Mutating a minibinder against a Methanobrevibacter VapC toxin

The target is a type II toxin-antitoxin system VapC family toxin from Methanobrevibacter.

Target sequence: MKYFLDTTFIVALFVSNDQWHSQSLKVYNRIKNHELVISNLVIAETVTVLKNKLKTKDISEIYNNLGNIFRVIDDNLIFDEAMDIFTKYDSTISFFDAMYVAVSKKEGINEIVSFDSDFDKIDGIVRVH

Starting binder: MTREEAEEIKPALSFLFGGPPELQRTIFKVYESDFEDMTVEEQEIFLEVFEKQYEEYKEETGERSEEGEKQLRRLRELLRERQ

In silico complex, binder last:
Amino acid sequence: MKYFLDTTFIVALFVSNDQWHSQSLKVYNRIKNHELVISNLVIAETVTVLKNKLKTKDISEIYNNLGNIFRVIDDNLIFDEAMDIFTKYDSTISFFDAMYVAVSKKEGINEIVSFDSDFDKIDGIVRVH
Amino acid sequence: MTREEAEEIKPALSFLFGGPPELQRTIFKVYESDFEDMTVEEQEIFLEVFEKQYEEYKEETGERSEEGEKQLRRLRELLRERQ
């Protein structure tokens, strides 16, 4: 089975005082023997979020290891599909979340690991949390 | 870190010691960075919790974590340098 991991999950894994830190490790342990996937946009969003939470050296360490821990997939040709999803849900999810849904569907991934409940309303997606 | 906060991180440690080495190594680097910013008293509490949870992990699973043991040695070294 394949799981797409969004930025909320990745941040929770690495930030010890994140409200979801322990839960993220519990979830990770449950899914660890499956294919765990992130996109280039998750990496960019993660680094951006972490600038307010961690020292630069720690952000750099995380950045250097994400591709060793998780499979990174390419999302640079998914904007039209993401815009269709964004429009379908009347801008009630972020465009970043629409990108994550679009790339997941393109890759045949139905499970998004996330602490963002906005994914719960998305047809064909099961949120894992 | 208060003792209460350290006790809240215990479940994370139990899941983490069983994780793959690269995940452990990356998270432990962040823990080490946090540890360096703690007071000596906070460092003592965190190390006590870390050691206790690792001993419980070994006892419950019968397994060892190479990365967990490296982290313990590193944290002990850092604390000794403060004393």

All structures and binding changes here are a computer model's predictions, not measurements.

The first design, E8Y/L23Q, is predicted to impair binding severely. The binder's L23, in helix 2, originally rests against the target's F14, Y28 and I69, while E8 in helix 1 only grazes target S22. The mutant cannot be placed on the target with confidence. A polar amide is a poor match for those hydrophobic side chains, so L23Q is the likelier cause, though the two mutations are not separated. The starting binder remains the parent.

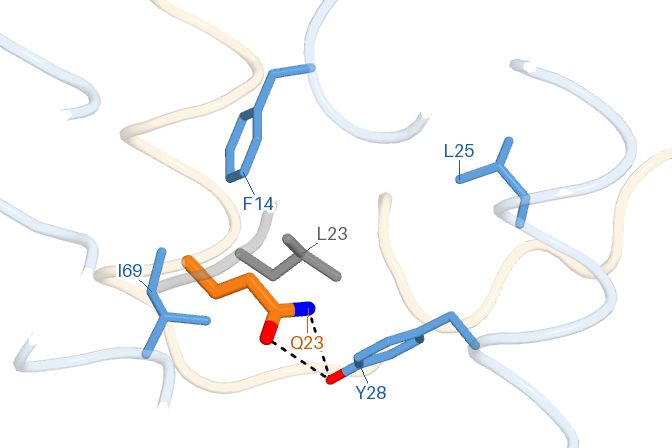
L23Q with target F14, L25, Y28 and I69, showing the old side chain in gray, the new one in orange and target residues in blue. Here and below, any dashes link polar atoms that lie close in one sampled model; the text goes by what most predictions agree on, which may be fewer bonds.

A12Y/F15W, both in helix 1, is also predicted to impair binding by a wide margin. A12 lies against target S22, but tyrosine there finds no lasting contact. F15 covers target L25, K26 and N29, whereas tryptophan loses L25. The larger rings may keep the helix from settling against the target, and neither is kept.

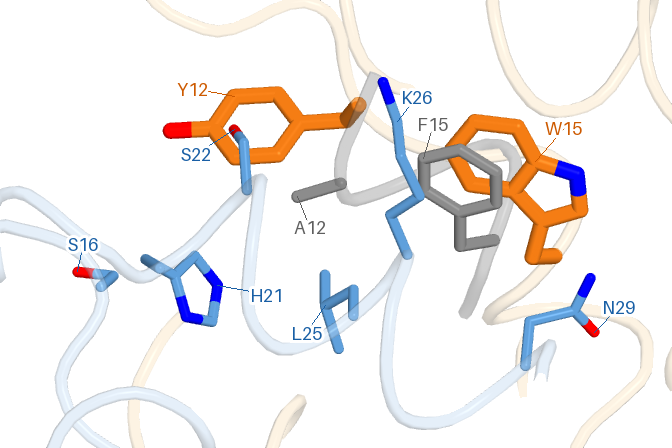
A12Y and F15W near target S22, L25, K26 and N29.

With A12N/F15E at the same positions, the model predicts impaired binding. N12 hydrogen bonds to the backbone of target S22 and reaches L25 and K26. E15 keeps the phenylalanine's partners and adds a hydrogen bond to target N29. Added contacts evidently need not help, perhaps because polar groups give up water to sit against a leucine. The parent stands.

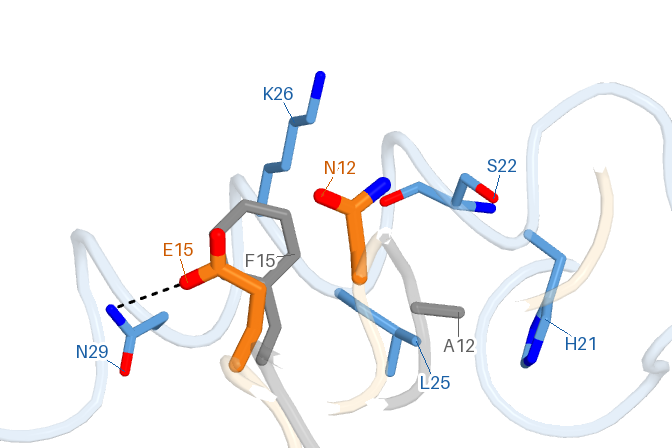
A12N and F15E near target S22, L25, K26 and N29.

L23S/T26R brings a large predicted loss of binding, and no reliable binding arrangement emerges. Serine is too small and polar to replace leucine against target F14, Y28 and I69. Arginine puts a long, charged chain where the compact T26 meets target F14 and I62. Either could disrupt this hydrophobic contact, and both are dropped.

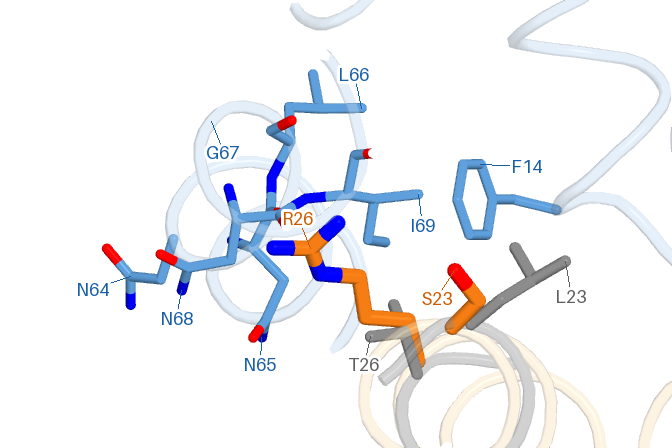
L23S and T26R laid onto the parent's pose, near target F14, N65 and I69.

Next, F15L/L16F is predicted to impair binding heavily. L15 still touches target K26 and N29 but lets go of L25. F16 retains the old leucine's contact with L25 and adds target Y28. As with tryptophan, position 15 has slipped off L25, which may matter more than anything its neighbor gains. The parent is unchanged.

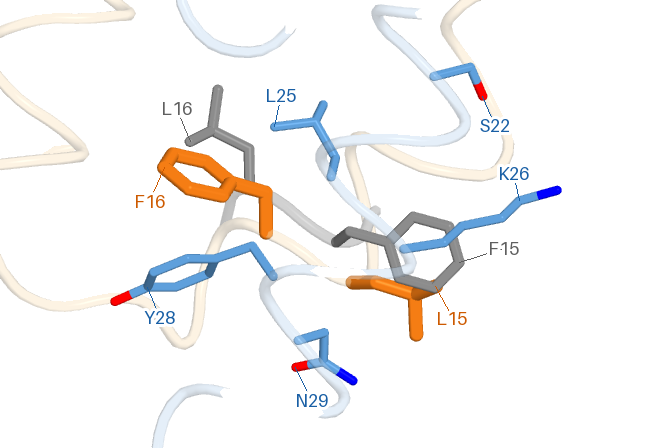
F15L and L16F near target L25, K26, Y28 and N29.

E22I/Q71A is predicted to improve binding. E22, in helix 2, only brushes target I69, while isoleucine packs against N65, N68 and I69. Binder T26 also gains a hydrogen bond to target N65 and binder K29 a salt bridge to target E61, although V30 loses contact with target I62. Position 71 in helix 4 has no stable target contact before or after, so the plausible explanation is that I22 extends the hydrophobic surface beside L23. This becomes the parent.

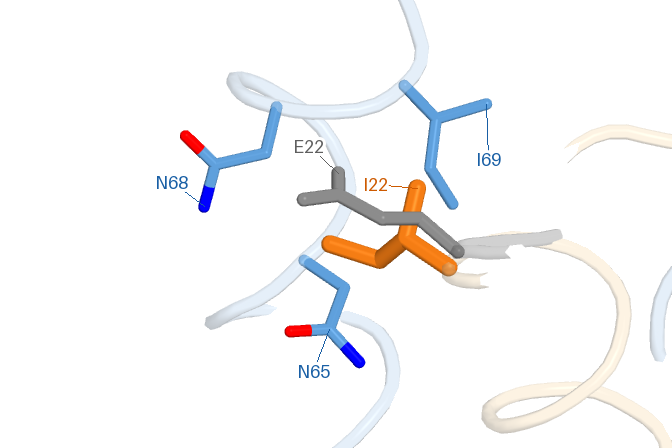
E22I with target N65, N68 and I69.

For F15Y/P20E, the prediction is improved binding. Tyrosine preserves phenylalanine's contacts with target L25, K26 and N29, adding a hydroxyl that could suit these partly polar surroundings. In the loop after helix 1, P20's packing on target Y28 gives way to a backbone hydrogen bond from E20 to that residue, and binder G18 regains a backbone hydrogen bond to target K32. Removing proline may let the loop settle better, but the credit cannot be divided. Both mutations carry forward.

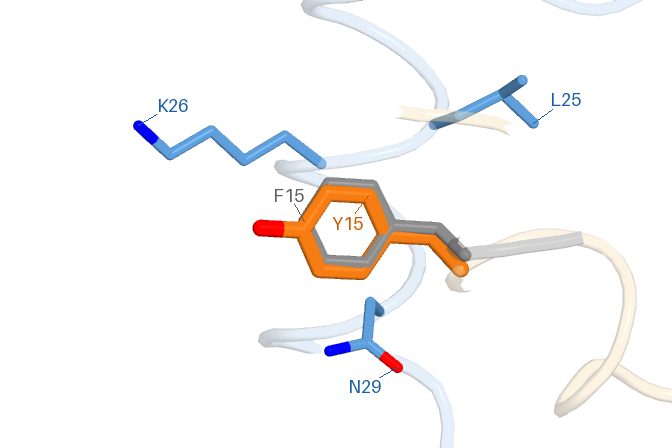
F15Y with target L25, K26 and N29.

D34E/D37F, at the far end of helix 2, is predicted to impair binding. E34 keeps the aspartate's hydrogen bond to target S16. F37 merely leans on target K55, where D37 forms a salt bridge. Losing that charge pair is the more obvious cost, and the parent is retained.

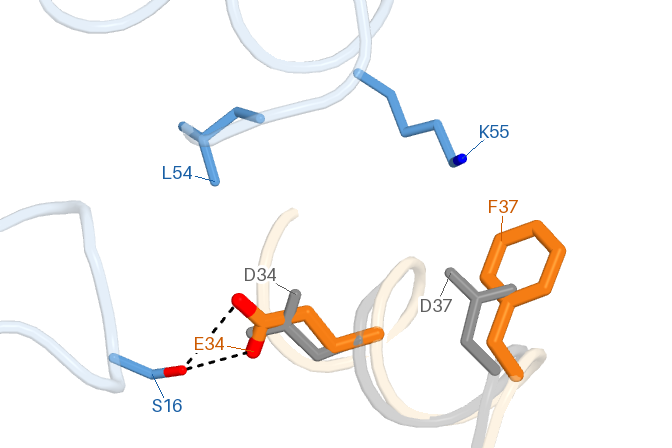
D34E and D37F near target S16, L54 and K55.

Predicted binding falls sharply with T26F/S33E. F26 touches target F14, E61, N65 and I69, but lacks threonine's contact with I62 and its hydrogen bond to N65. S33's hydrogen bond to target D58 is replaced by a glutamate that lies against K55, close to D58's like charge. Binder L23 also loses target I69, and D37 loses its salt bridge. Bulk and repulsion may together displace helix 2, and the design is set aside.

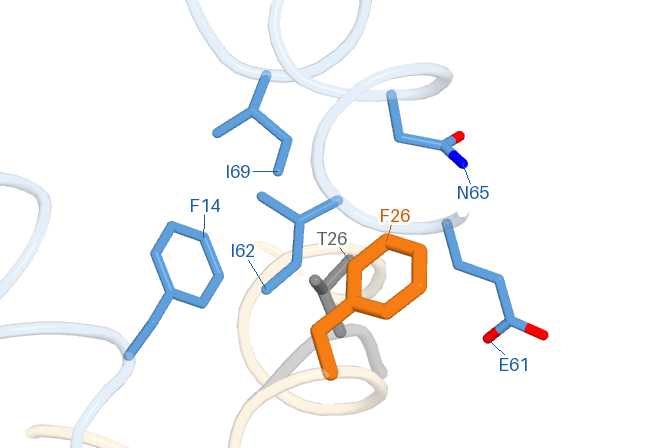
T26F with target F14, E61, I62, N65 and I69.

I22W/I27L leaves predicted binding about the same. W22 keeps target N65 and I69, reaches F14, Y28 and F70, and hydrogen bonds to Y28. L27 adds target H21 and L25 to isoleucine's contact with F14. Meanwhile binder A12 and L16 both lose target L25, so gains on helix 2 may be offset on helix 1. The parent stays.

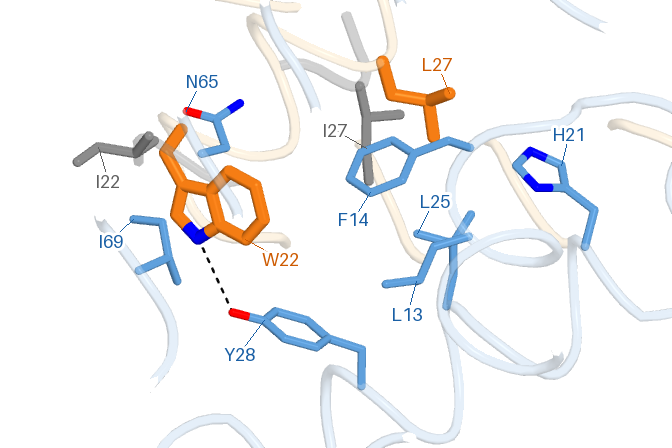
I22W and I27L near target F14, H21, L25, Y28, N65 and I69.

E5S/Y31M is predicted to impair binding. E5 in helix 1 hardly reaches target N17, and serine makes no lasting contact. Y31 in helix 2 packs against target S16 and H21 and hydrogen bonds to H21, all of which methionine gives up. That points to the tyrosine's ring and hydroxyl as the main loss. Neither mutation is adopted.

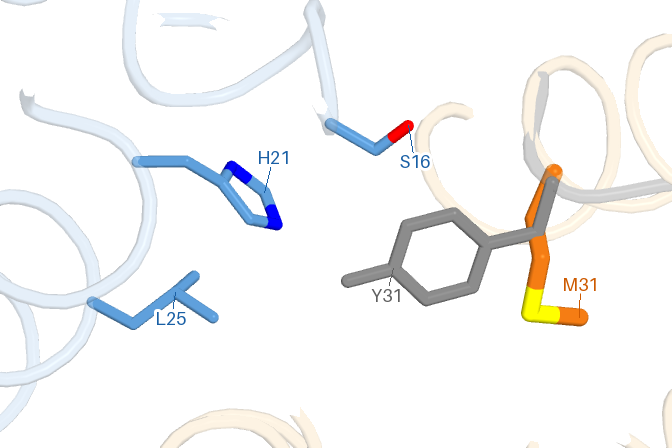
Y31M with target S16, H21 and L25.

The model predicts that E8K/E20W impairs binding too. The backbone hydrogen bonds from position 8 to target S22 and from position 20 to target Y28 survive, and W20 adds packing against target K32 and I69. Binder A12 loses target L25, but the contacts do not clearly explain the result. The parent keeps both glutamates.

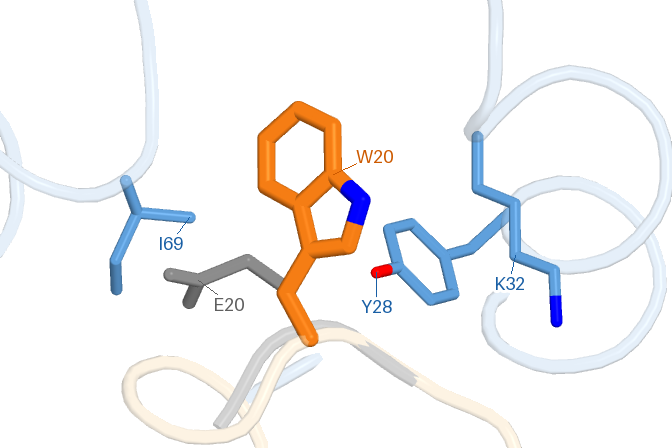
E20W with target Y28, K32 and I69.

V30I/D34E makes no real difference to predicted binding. Isoleucine turns valine's glancing contacts with target F14, L54, D58 and I62 into proper packing, and E34 again holds target S16. Unless the two effects cancel, both conservative changes are tolerated, which supports blaming D37F for the earlier loss with D34E/D37F. The parent is not replaced.

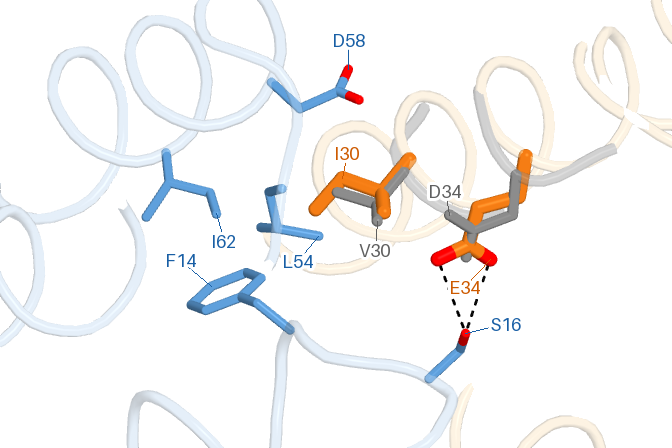
V30I and D34E near target F14, S16, L54, D58 and I62.

With Y15H/G19S, predicted binding is essentially unchanged. H15 stays on target L25 and K26 and makes a backbone hydrogen bond with N29. In the loop, G19 only skims target Y28 and K32, whereas serine packs on Y28 and hydrogen bonds to N29. Binder E20 loses its hydrogen bond to Y28, so this looks like an even trade, and the parent stands.

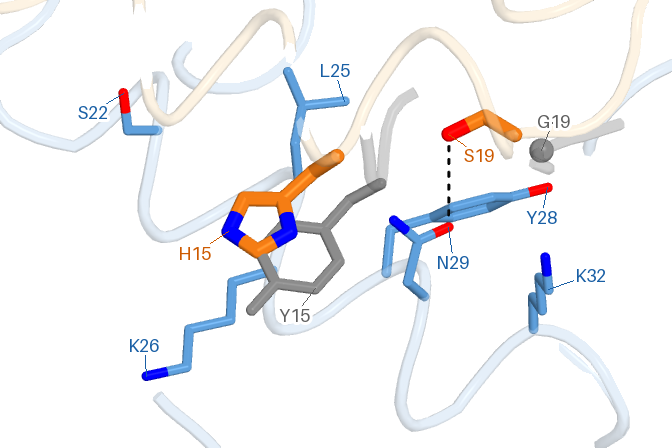
Y15H and G19S near target L25, K26, Y28, N29 and K32.

P11K/G19F is predicted to improve binding. F19 lies across target L25, Y28 and N29, supplying a broad nonpolar face where glycine has no side chain, though binder G18 loses its hydrogen bond to target K32. K11 only just reaches target S22, which proline does not steadily touch. The new packing is the most visible explanation, but removing a proline from helix 1 could also help. This is the new parent.

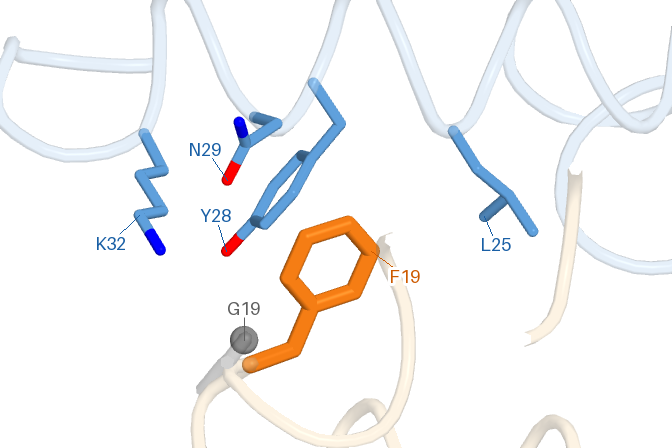
G19F with target L25, Y28, N29 and K32.

K11E/I22H is predicted to impair binding. Position 11 remains on the fringe of target S22. H22 keeps only target N68, giving up isoleucine's packing on N65 and I69, and binder T26 loses its hydrogen bond to N65. Glutamate and histidine both fail to cover I69 from this position, while isoleucine and tryptophan manage it, suggesting a need for a hydrophobic side chain. The parent is kept.

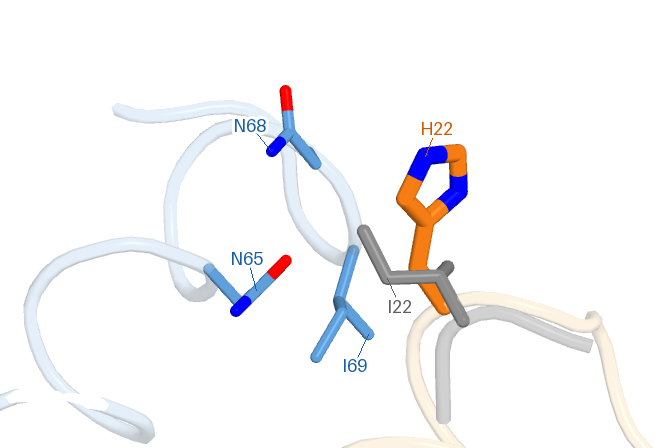
I22H with target N65, N68 and I69.

For L23F/I27E, the predicted damage to binding is severe, and the binder's placement becomes uncertain. Phenylalanine may be too bulky for leucine's place among target F14, Y28 and I69, while glutamate puts a charge where I27 meets F14's ring. Either could be responsible, so both are discarded.

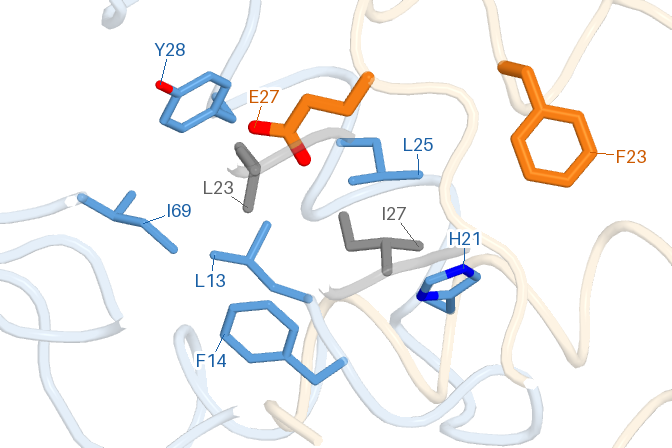
L23F and I27E laid onto the parent's pose, near target F14, L25, Y28 and I69.

The loop mutations F19H/E20D are predicted to impair binding. H19 keeps target Y28 and N29 but loses phenylalanine's contact with L25, and binder Y15 comes away from N29. Position 20 has only marginal contact with the target as either acid. A smaller, more polar ring at 19 probably covers the leucine less well, and the parent stays.

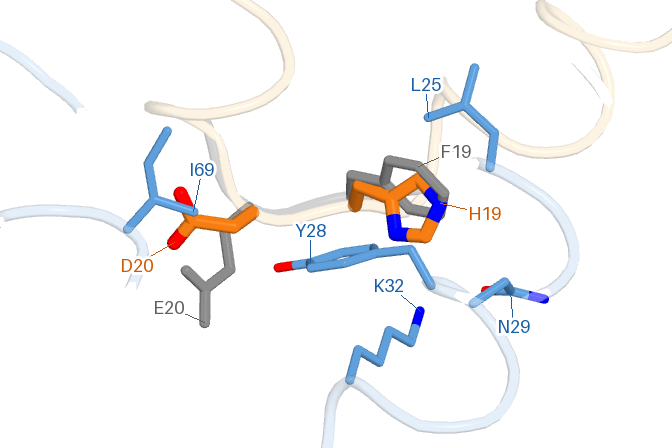
F19H and E20D near target L25, Y28, N29, K32 and I69.

The best design overall is therefore P11K/F15Y/G19F/P20E/E22I/Q71A relative to the start. It is predicted to bind much better than the starting binder, with a confidently modelled interface.

Final binder: MTREEAEEIKKALSYLFGFEPILQRTIFKVYESDFEDMTVEEQEIFLEVFEKQYEEYKEETGERSEEGEKALRRLRELLRERQ

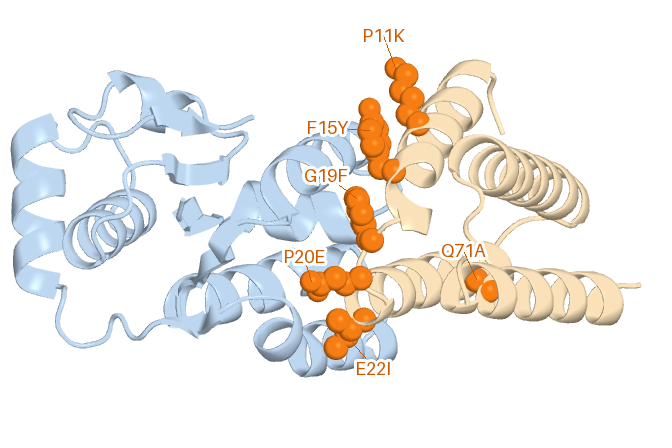
The final complex, with the target in pale blue, the binder in pale orange and the side chains that differ from the start as orange spheres.

Since every mutation comes paired with another, preferences at single positions are inferences. The predictions favor a closely fitted hydrophobic center on helix 2: L23 against target F14, Y28 and I69, I22 over target I69, and isoleucine or leucine at 27 against target F14. Beside them, the small T26 both packs and hydrogen bonds to target N65. Every design that replaces L23 or T26 fares far worse, and polar residues at 22 or 27 are disfavored.

On helix 1 and the loop, the predictions favor covering target L25, Y28 and N29 with aromatic rings, Y15 and F19, while keeping A12 small against target S22. Designs with tryptophan, leucine or glutamate at 15 do poorly, as does the one with tryptophan at 20.

Further along helix 2, the model favors polar partners: Y31 for target H21, S33 for target D58, an acid at 34 for target S16, and D37 for target K55. It argues against placing a negative charge beside target D58, giving up the salt bridge to K55, or adding bulk just because it touches more of the target.